# Mutating a minibinder against a Bacillales BclB domain

The target is a BclB domain-containing protein from Bacillales.

Target sequence: MNLAFSVPRNGAITSLAAFFSTTVGILLDPTVTATIQAQVWRSTSTSNFFTPIPGAVVTLAPALSGLVPIGTISSGTSTVNIPVTAGERLILVFSVSSPAGLASVVTGVASAGIGIS

Starting binder sequence: DDEGELNIIIEDFEDEEGKKRRRLNLSYMFFDEEGELPAFLLWLNAGPDKSDKELKEEALKIAERAIEKAKGPDELFLKRLKEKLEEEKKEQ

This is the structural model for those sequences.
């Protein structure tokens, strides 16, 4: 749980930031546009399981298409207002999706931030 | 020192033609000693009749093949990912 952030006092998630850079080159099918998203998940104080927080999402841009060299960057920020309570643990989970094509893998390095006030 | 988390999300969606589809997202992220977050992200689109179990089984096969072909990614990262995939298979 190296990314988990423990909420120290009642407050709200107010901002999200995320960054992704590829470490493996990808050739996507011409009809495929792959979009990276980051979503905040939270755990209850009595569980080791995390569930996604609806709306706590940042969509990274630009989407990946065609030939994607090593070091291709996608990033984004989002403004939100999602209540959180002391003792909750938060993680930011990256995912990739495409409306077209069957499957692909994207490998890289990520960075993320969660603003809480 | 099994620090990474394997996350699997399955959801329904409509494609651009309005047809119902299902997709699976698998992500594995690992915080390395340099403070970077290596990430393995997989997506899989399927027809509406695929069950959760079928989607997970297919995703695990795709991930295993990708790992076998991997060149350049961190060896520790890939080792931890393989361990998490094996754990997921046992829980099916």
């Amino acid at each position: 749980m190296n990314l988990a952030f423990s909420v120290p006092r009642n407050g709200a998630i107010t901002s999200l930031a995320a960054f992704f850079s590829t470490t493996v080159g990808i050739l996507l099918d011409p009809t495929v546009t792959a979009t990276i998203q980051a979503q905040v998940w939270r755990s209850t104080s009595t569980s080791n399981f995390f569930t996604p927080i609806p709306g706590a999402v940042v969509t990274l841009a630009p989407a990946l298409s065609g030939l994607v060299p090593i070091g291709t960057i996608s990033s984004g920020t989002s403004t939100v207002n999602i209540p959180v309570t002391a003792g909750e643990r938060l993680i930011l989970v990256f995912s990739v999706s495409s409306p077209a094509g069957l499957a692909s893998v994207v490998t890289g390095v990520a960075s993320a931030g969660i603003g809480i006030s | 020192d099994d620090e990474g988390e394997l996350n699997i999300i399955i959801e329904d969606f409509e494609d651009e033609e309005g047809k119902k589809r299902r997709r699976l997202n698998l992500s594995y992220m690992f915080f390395d000693e340099e403070g970077e977050l290596p990430a393995f992200l997989l997506w899989l689109n399927a027809g509406p009749d695929k069950s959760d179990k079928e989607l997970k089984e297919e995703a695990l096969k795709i991930a295993e093949r990708a790992i076998e072909k991997a060149k350049g990614p961190d060896e520790l990262f890939l080792k931890r990912l393989k361990e998490k995939l094996e754990e997921e298979k046992k829980e099916q």

All structures and outcomes here are computed rather than measured, and real binding may differ.

## 1. E36F/P38A/L41Y

E36F/P38A/L41Y is predicted to impair binding severely, leaving no reliable docking arrangement. In the starting design, binder Glu36 and Pro38 only graze the target, whereas Leu41, on the third strand, nestles among target Phe20, Phe94, Ser95, Val96 and Val106. Tyrosine may crowd this site, although the three mutations cannot be separated. The starting design remains the current lead.

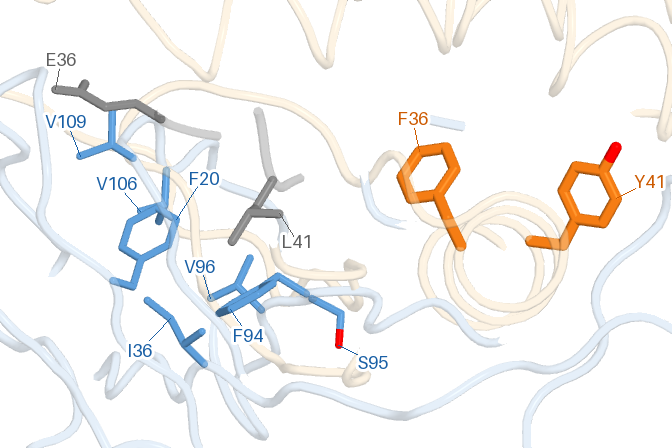
L41Y and E36F laid onto the earlier pose near target Phe20, Phe94 and Val109, with old side chains gray, new ones orange and target residues blue. In every panel, a dashed line is a polar contact in that particular model; the text counts only contacts that most of the models share.

## 2. N25F

With N25F, the modelled interaction gets weaker. Asn25, on the binder's second strand, lies against target Ser95 and hydrogen-bonds to the Val96 backbone. Phenylalanine touches both residues but cannot form that bond, which probably matters more than the added packing.

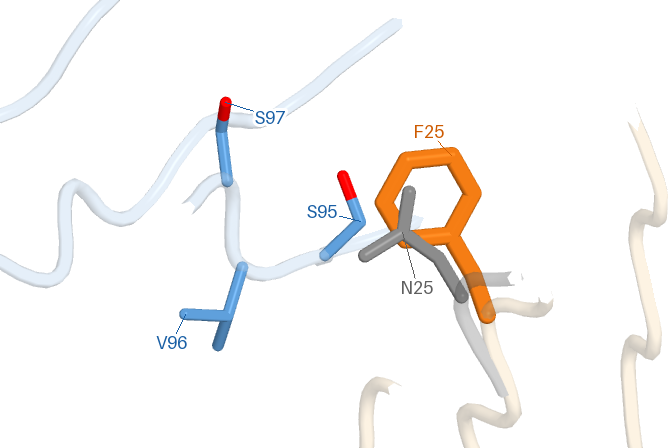
N25F beside target Ser95, Val96 and Ser97.

## 3. F40Y/I62P

F40Y/I62P makes the modelled interaction far weaker, and the complex can no longer be placed with confidence. Binder Phe40 rests on target Val105, while Ile62 scarcely reaches the target. Proline could disrupt the first helix, where Ile62 sits, but the new tyrosine hydroxyl may also contribute.

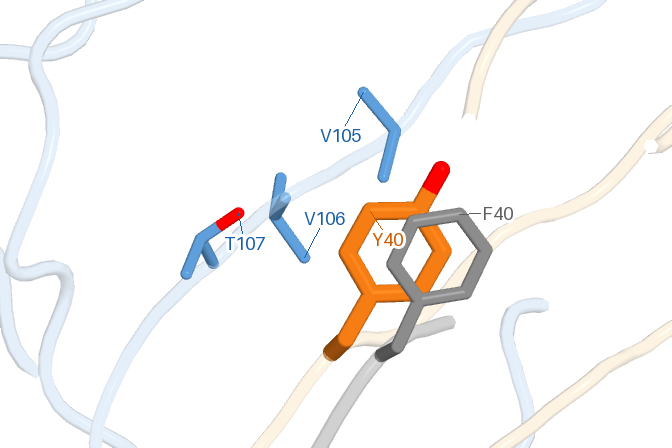
F40Y near target Val105, Val106 and Thr107.

## 4. L41N

L41N is predicted to impair binding greatly, with no dependable model of the complex. Asparagine is close to leucine in size, but it brings a polar amide to the largely hydrophobic site formed by target Phe20, Phe94, Val96 and Val106. It would probably shed water there without finding replacement hydrogen bonds.

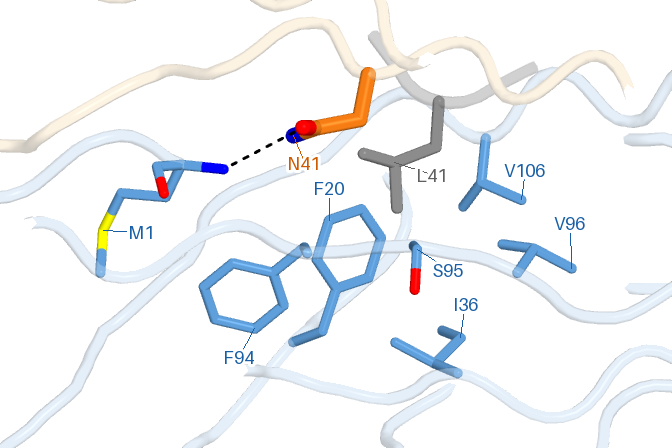
L41N among target Phe20, Phe94, Val96 and Val106.

## 5. N45L

The modelled interaction gets much weaker with N45L, and its geometry becomes uncertain. Binder Asn45 ends the third strand, hydrogen-bonding to the backbone of target Ser98 and Gly101 and pairing main chain to main chain with Leu102. Leucine's side chain offers no hydrogen bonds, so this target loop may lose an anchor.

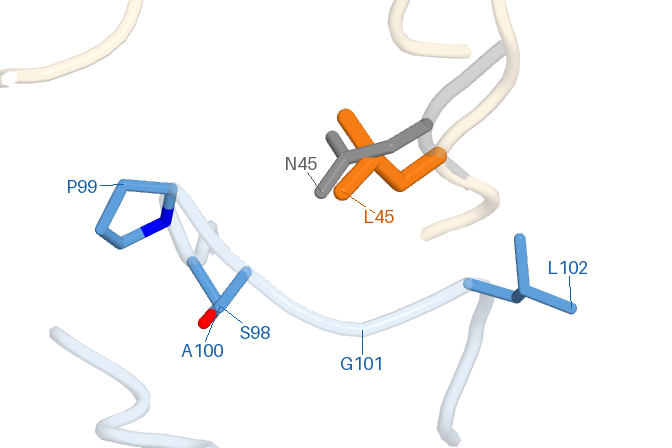
N45L laid onto the earlier pose beside the target loop from Ser98 to Leu102.

## 6. E5K/L44N

E5K/L44N leaves predicted binding essentially unchanged. Binder Lys5 reaches target Met1, where glutamate had no steady partner, and Asn44 touches target Ala103 as leucine did. Binder Phe40 gains contact with target Thr107, but Asn45 loses its bonds to target Gly101 and Leu102. These shifts may cancel, and the current lead stands.

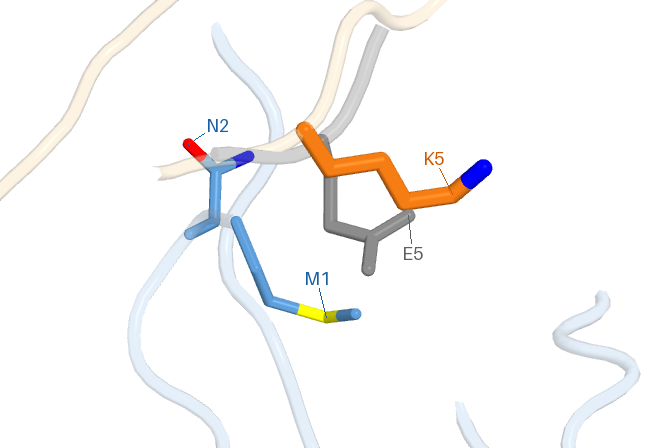
E5K near target Met1 and Asn2.

## 7. L42Q

L42Q is predicted to impair binding sharply, and no convincing complex emerges. Binder Leu42 lies against target Val105. A polar glutamine may weaken that contact or unsettle the third strand in this design, though so small a contact hardly explains so large a loss.

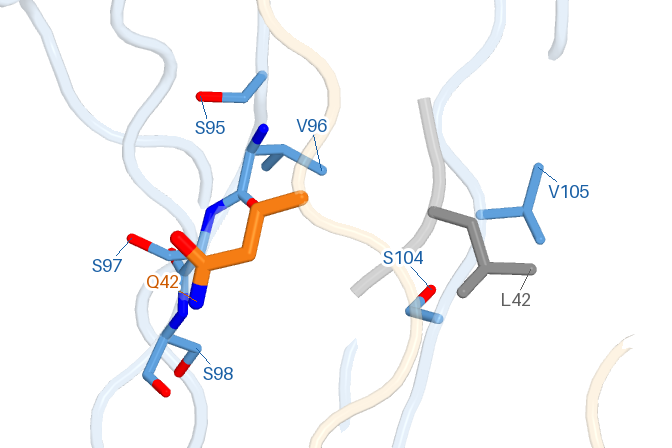
L42Q laid onto the earlier pose near target Ser104 and Val105.

## 8. L41W

With L41W, the modelled interaction gets far weaker and has no well-defined arrangement. Tryptophan is hydrophobic, but its rigid rings may not fit leucine's space between target Phe20, Phe94 and Val96. Forcing them in could disturb the backbone pairing with target Val106. Together with L41N, this suggests that both size and polarity matter.

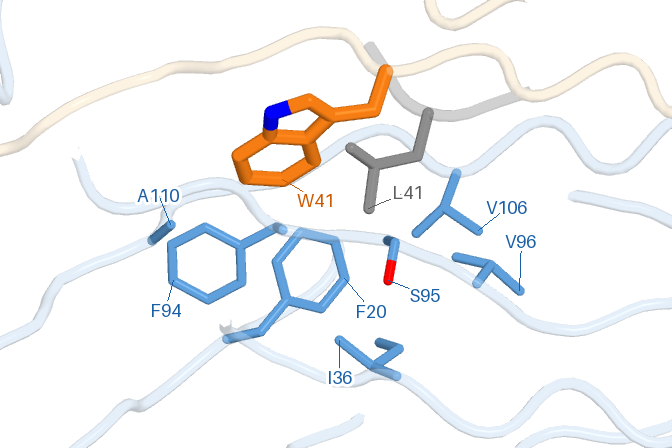
L41W among target Phe20, Ile36, Phe94, Val96 and Val106.

## 9. S27L

S27L is predicted to impair binding. Ser27, on the binder's second strand, hydrogen-bonds to the backbone of target Phe94, whereas leucine merely leans against that residue. Binder Asn45 also loses its bond to target Gly101. As at position 25, nonpolar contact seems a poor substitute for a bond to the target's backbone.

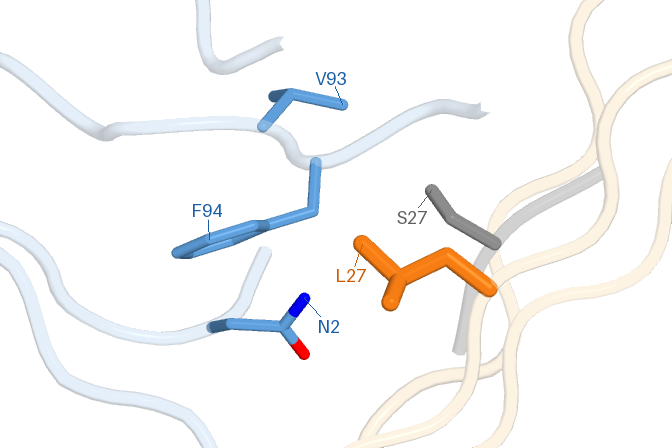
S27L near target Val93 and Phe94.

## 10. L41M/W43L/L44F

L41M/W43L/L44F weakens the modelled interaction. Flexible Met41 keeps the binder leucine's contacts and adds target Ile36. Binder Leu43, however, gives up tryptophan's packing against target Val32 and Gly101 through Ser104, and Phe44 only brushes target Ala103. Losing the broad indole surface is a plausible cause, but it is not tested alone.

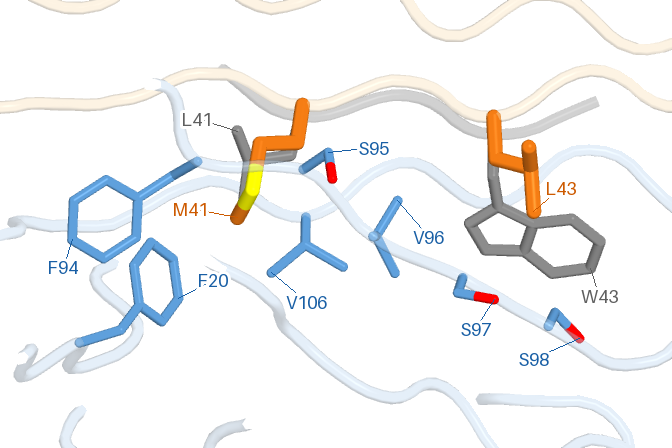
W43L and L41M near target Phe94, Val96, Ser97 and Ser98.

## 11. L44M

Predicted binding holds steady with L44M. Binder Met44 touches target Ala103 just as leucine does. As with E5K/L44N, binder Phe40 gains target Thr107 while Asn45 loses bonds to the target loop. Position 44 appears to tolerate some variety, and the current lead is kept.

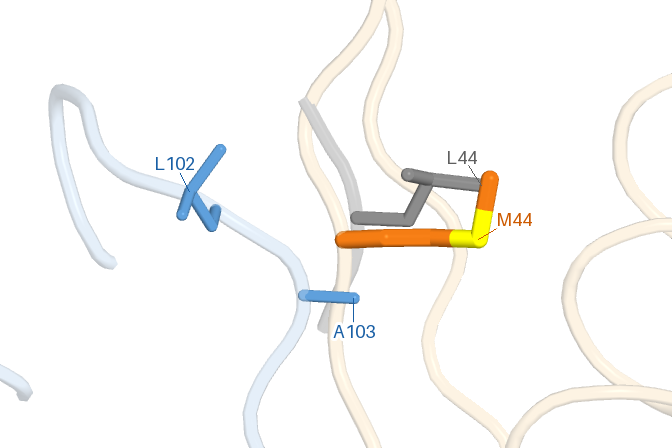
L44M beside target Leu102 and Ala103.

## 12. F31I/N45K

F31I/N45K is predicted to improve binding greatly and becomes the current lead. Binder Ile31 contacts target Leu3, where phenylalanine touched Asn2. Lys45 trades asparagine's bonds to target Ser98 and Gly101 for one to the Pro99 backbone, and it packs against Leu102 while keeping the main-chain pairing. Neighbouring binder Trp43 now also rests on target Pro99.

Lysine combines a hydrocarbon stem with a hydrogen-bonding tip, which may suit this loop better than asparagine or leucine does. The gain still belongs to both mutations jointly.

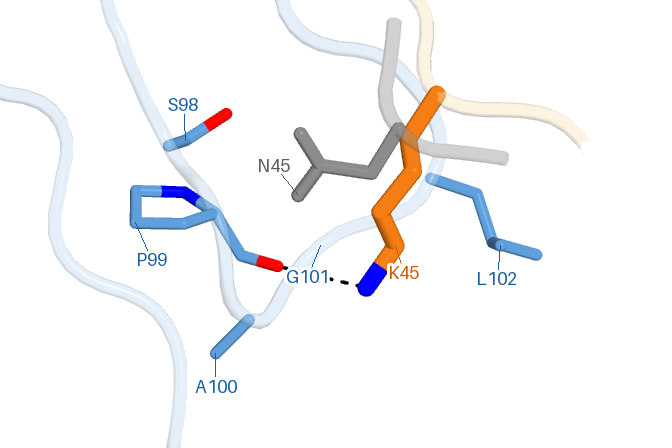
N45K beside target Ser98, Pro99, Gly101 and Leu102.

## 13. P38R

The modelled interaction gets stronger with P38R, which is carried forward. Binder Pro38 makes only glancing contact with target Gly108 and Val109, whereas arginine lies against Val109. Its long stem can cover the valine, and removing proline may also let the third strand adopt a more regular shape.

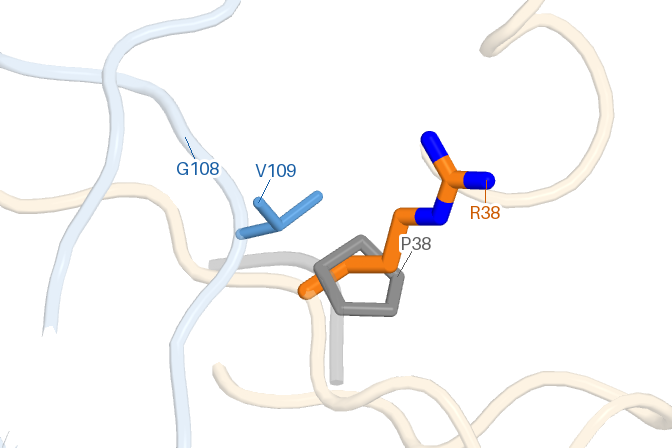
P38R beside target Gly108 and Val109.

## 14. K20P/A39V/K45N

K20P/A39V/K45N makes the modelled interaction much weaker than that of the current lead. Binder Val39 adds packing against target Phe20 and Phe94. Asn45 bonds to target Gly101 but loses lysine's hold on Pro99 and Leu102, and binder Trp43 loses hydrogen bonds to the same loop. This fits an important role for Lys45, although Pro20, which has no steady target contact, could distort the binder's second strand.

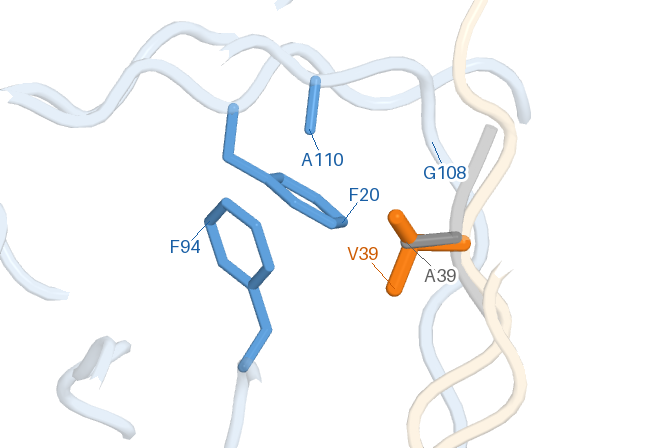
A39V near target Phe20, Phe94 and Gly108.

## 15. A39V

A39V alone has no appreciable effect on predicted binding and is not adopted. Binder Val39 keeps the backbone bond to target Gly108 and reaches Phe20, Phe94 and Ala110, but binder Leu41 loses contact with Phe20. Packing seems to be redistributed between neighbours. The previous variant's loss therefore more likely comes from K20P, K45N or both.

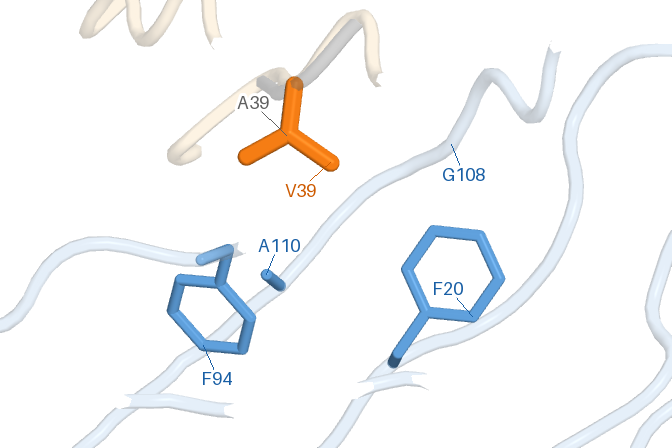
A39V among target Phe20, Phe94, Gly108 and Ala110.

## 16. L44F/A70G

L44F/A70G is predicted to impair binding substantially. Binder Phe44 packs against target Ala103 more closely than leucine, while loop position 70 stays at the fringe of target Val24. Yet binder Trp43 loses its packing on target Pro99 and its bonds to Ser98 and Gly101. Either the new ring or glycine's flexibility could loosen this end of the interface.

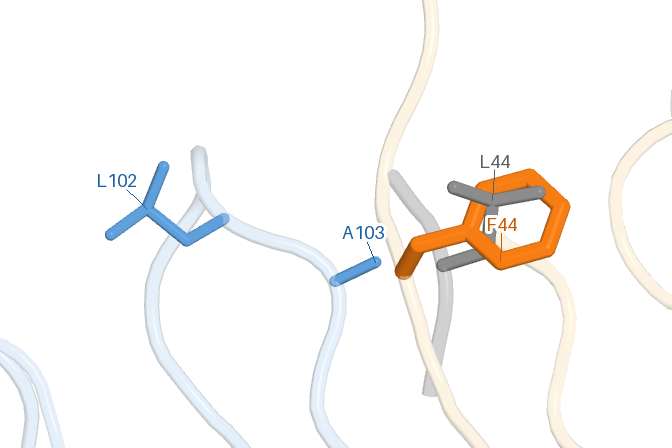
L44F beside target Leu102 and Ala103.

## 17. E36R/F40Y

With E36R/F40Y, the modelled interaction gets far weaker. Binder Arg36 gains contact with target Val109. Tyr40 keeps phenylalanine's contact with target Thr107 but leaves Val105, as does Ala66 in the binder's first helix. Both variants containing F40Y fare badly, suggesting that a hydroxyl is unwelcome here, though neither isolates it.

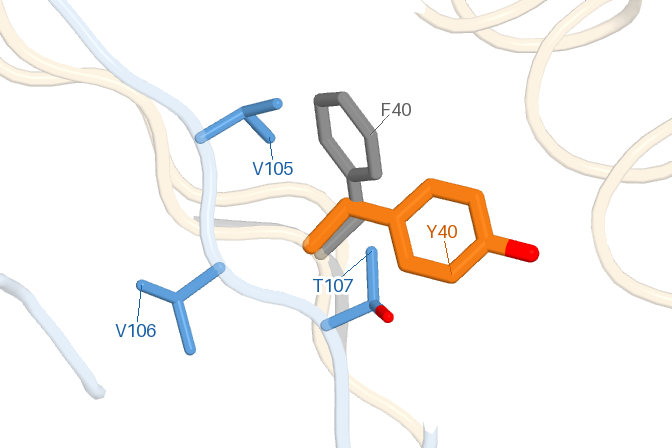
F40Y near target Val105 and Thr107.

## 18. I31K/L42Q

I31K/L42Q leaves the modelled interaction about as strong as before, so the current lead stays. Binder Lys31 and Gln42 preserve the contacts with target Leu3 and Val105, respectively. L42Q was very damaging in the starting design, so its effect evidently depends on context. Perhaps the interface with Lys45 and Arg38 can absorb it, or Lys31 compensates.

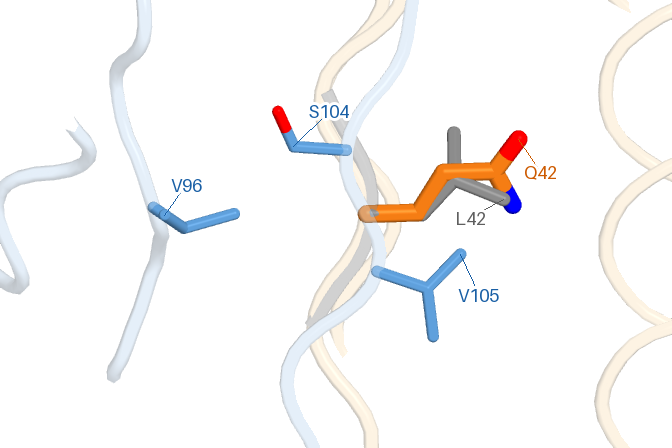
L42Q near target Val96, Ser104 and Val105.

## 19. E5F/A39V/A63I

E5F/A39V/A63I is predicted to improve binding and becomes the current lead. On the binder's first strand, Glu5 touched target Leu3, whereas Phe5 settles against a hydrophobic patch of target Trp41, Phe50, Ile91 and Val93. Binder Val39 again takes over target Phe20 from Leu41, and Ile63 makes no steady target contact. Since A39V alone is neutral, Phe5 is the likeliest contributor, although Ile63 could act through the binder's fold.

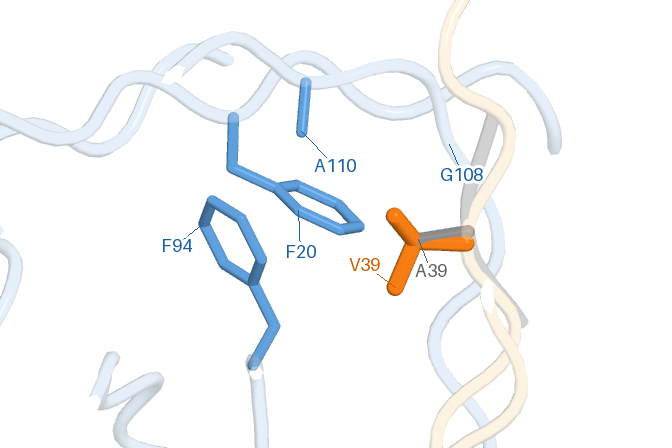
A39V near target Phe20, Phe94, Gly108 and Ala110.

## What the predictions favor

The best design carries E5F/F31I/P38R/A39V/N45K/A63I. Its interface is modelled with confidence, and its predicted binding is far stronger than that of the starting design.

Final binder sequence: DDEGFLNIIIEDFEDEEGKKRRRLNLSYMFIDEEGELRVFLLWLKAGPDKSDKELKEEALKIIERAIEKAKGPDELFLKRLKEKLEEEKKEQ

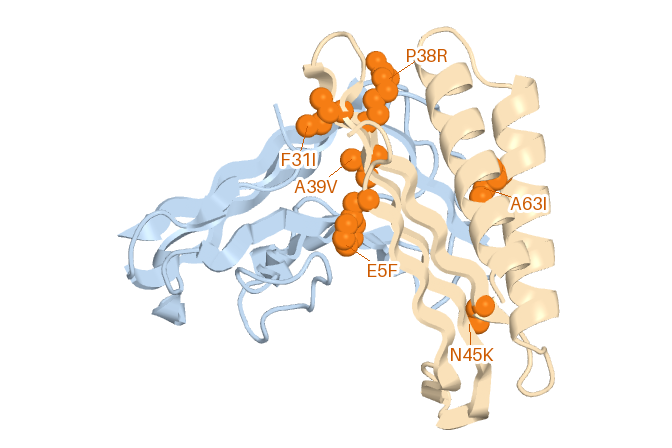
The final complex, with the target pale blue, the binder pale orange and side chains that differ from the start as orange spheres.

The predictions favor a binder strand that pairs with the target's backbone, through binder positions 37, 39, 41, 43 and 45, from target Ala110 to Leu102. Position 41 suits a medium-sized hydrophobic residue such as leucine beside target Phe94 and Val96, while position 39 accepts alanine or valine. Trp43 and Lys45 appear to secure the target loop around Pro99 by combining packing with hydrogen bonds.

Elsewhere on the binder, the models favor small polar residues at 25 and 27 to bond with the target's backbone, and arginine over proline at 38, against target Val109. An aromatic ring at 5 probably helps by covering the patch around target Trp41, and phenylalanine is the safer choice at 40.

The changes to avoid are large rings or a polar amide at 41, and purely nonpolar side chains at 25, 27 or 45. Shrinking Trp43, placing phenylalanine at 44 and introducing proline into a helix or strand are also suspect, though each is seen only alongside other mutations.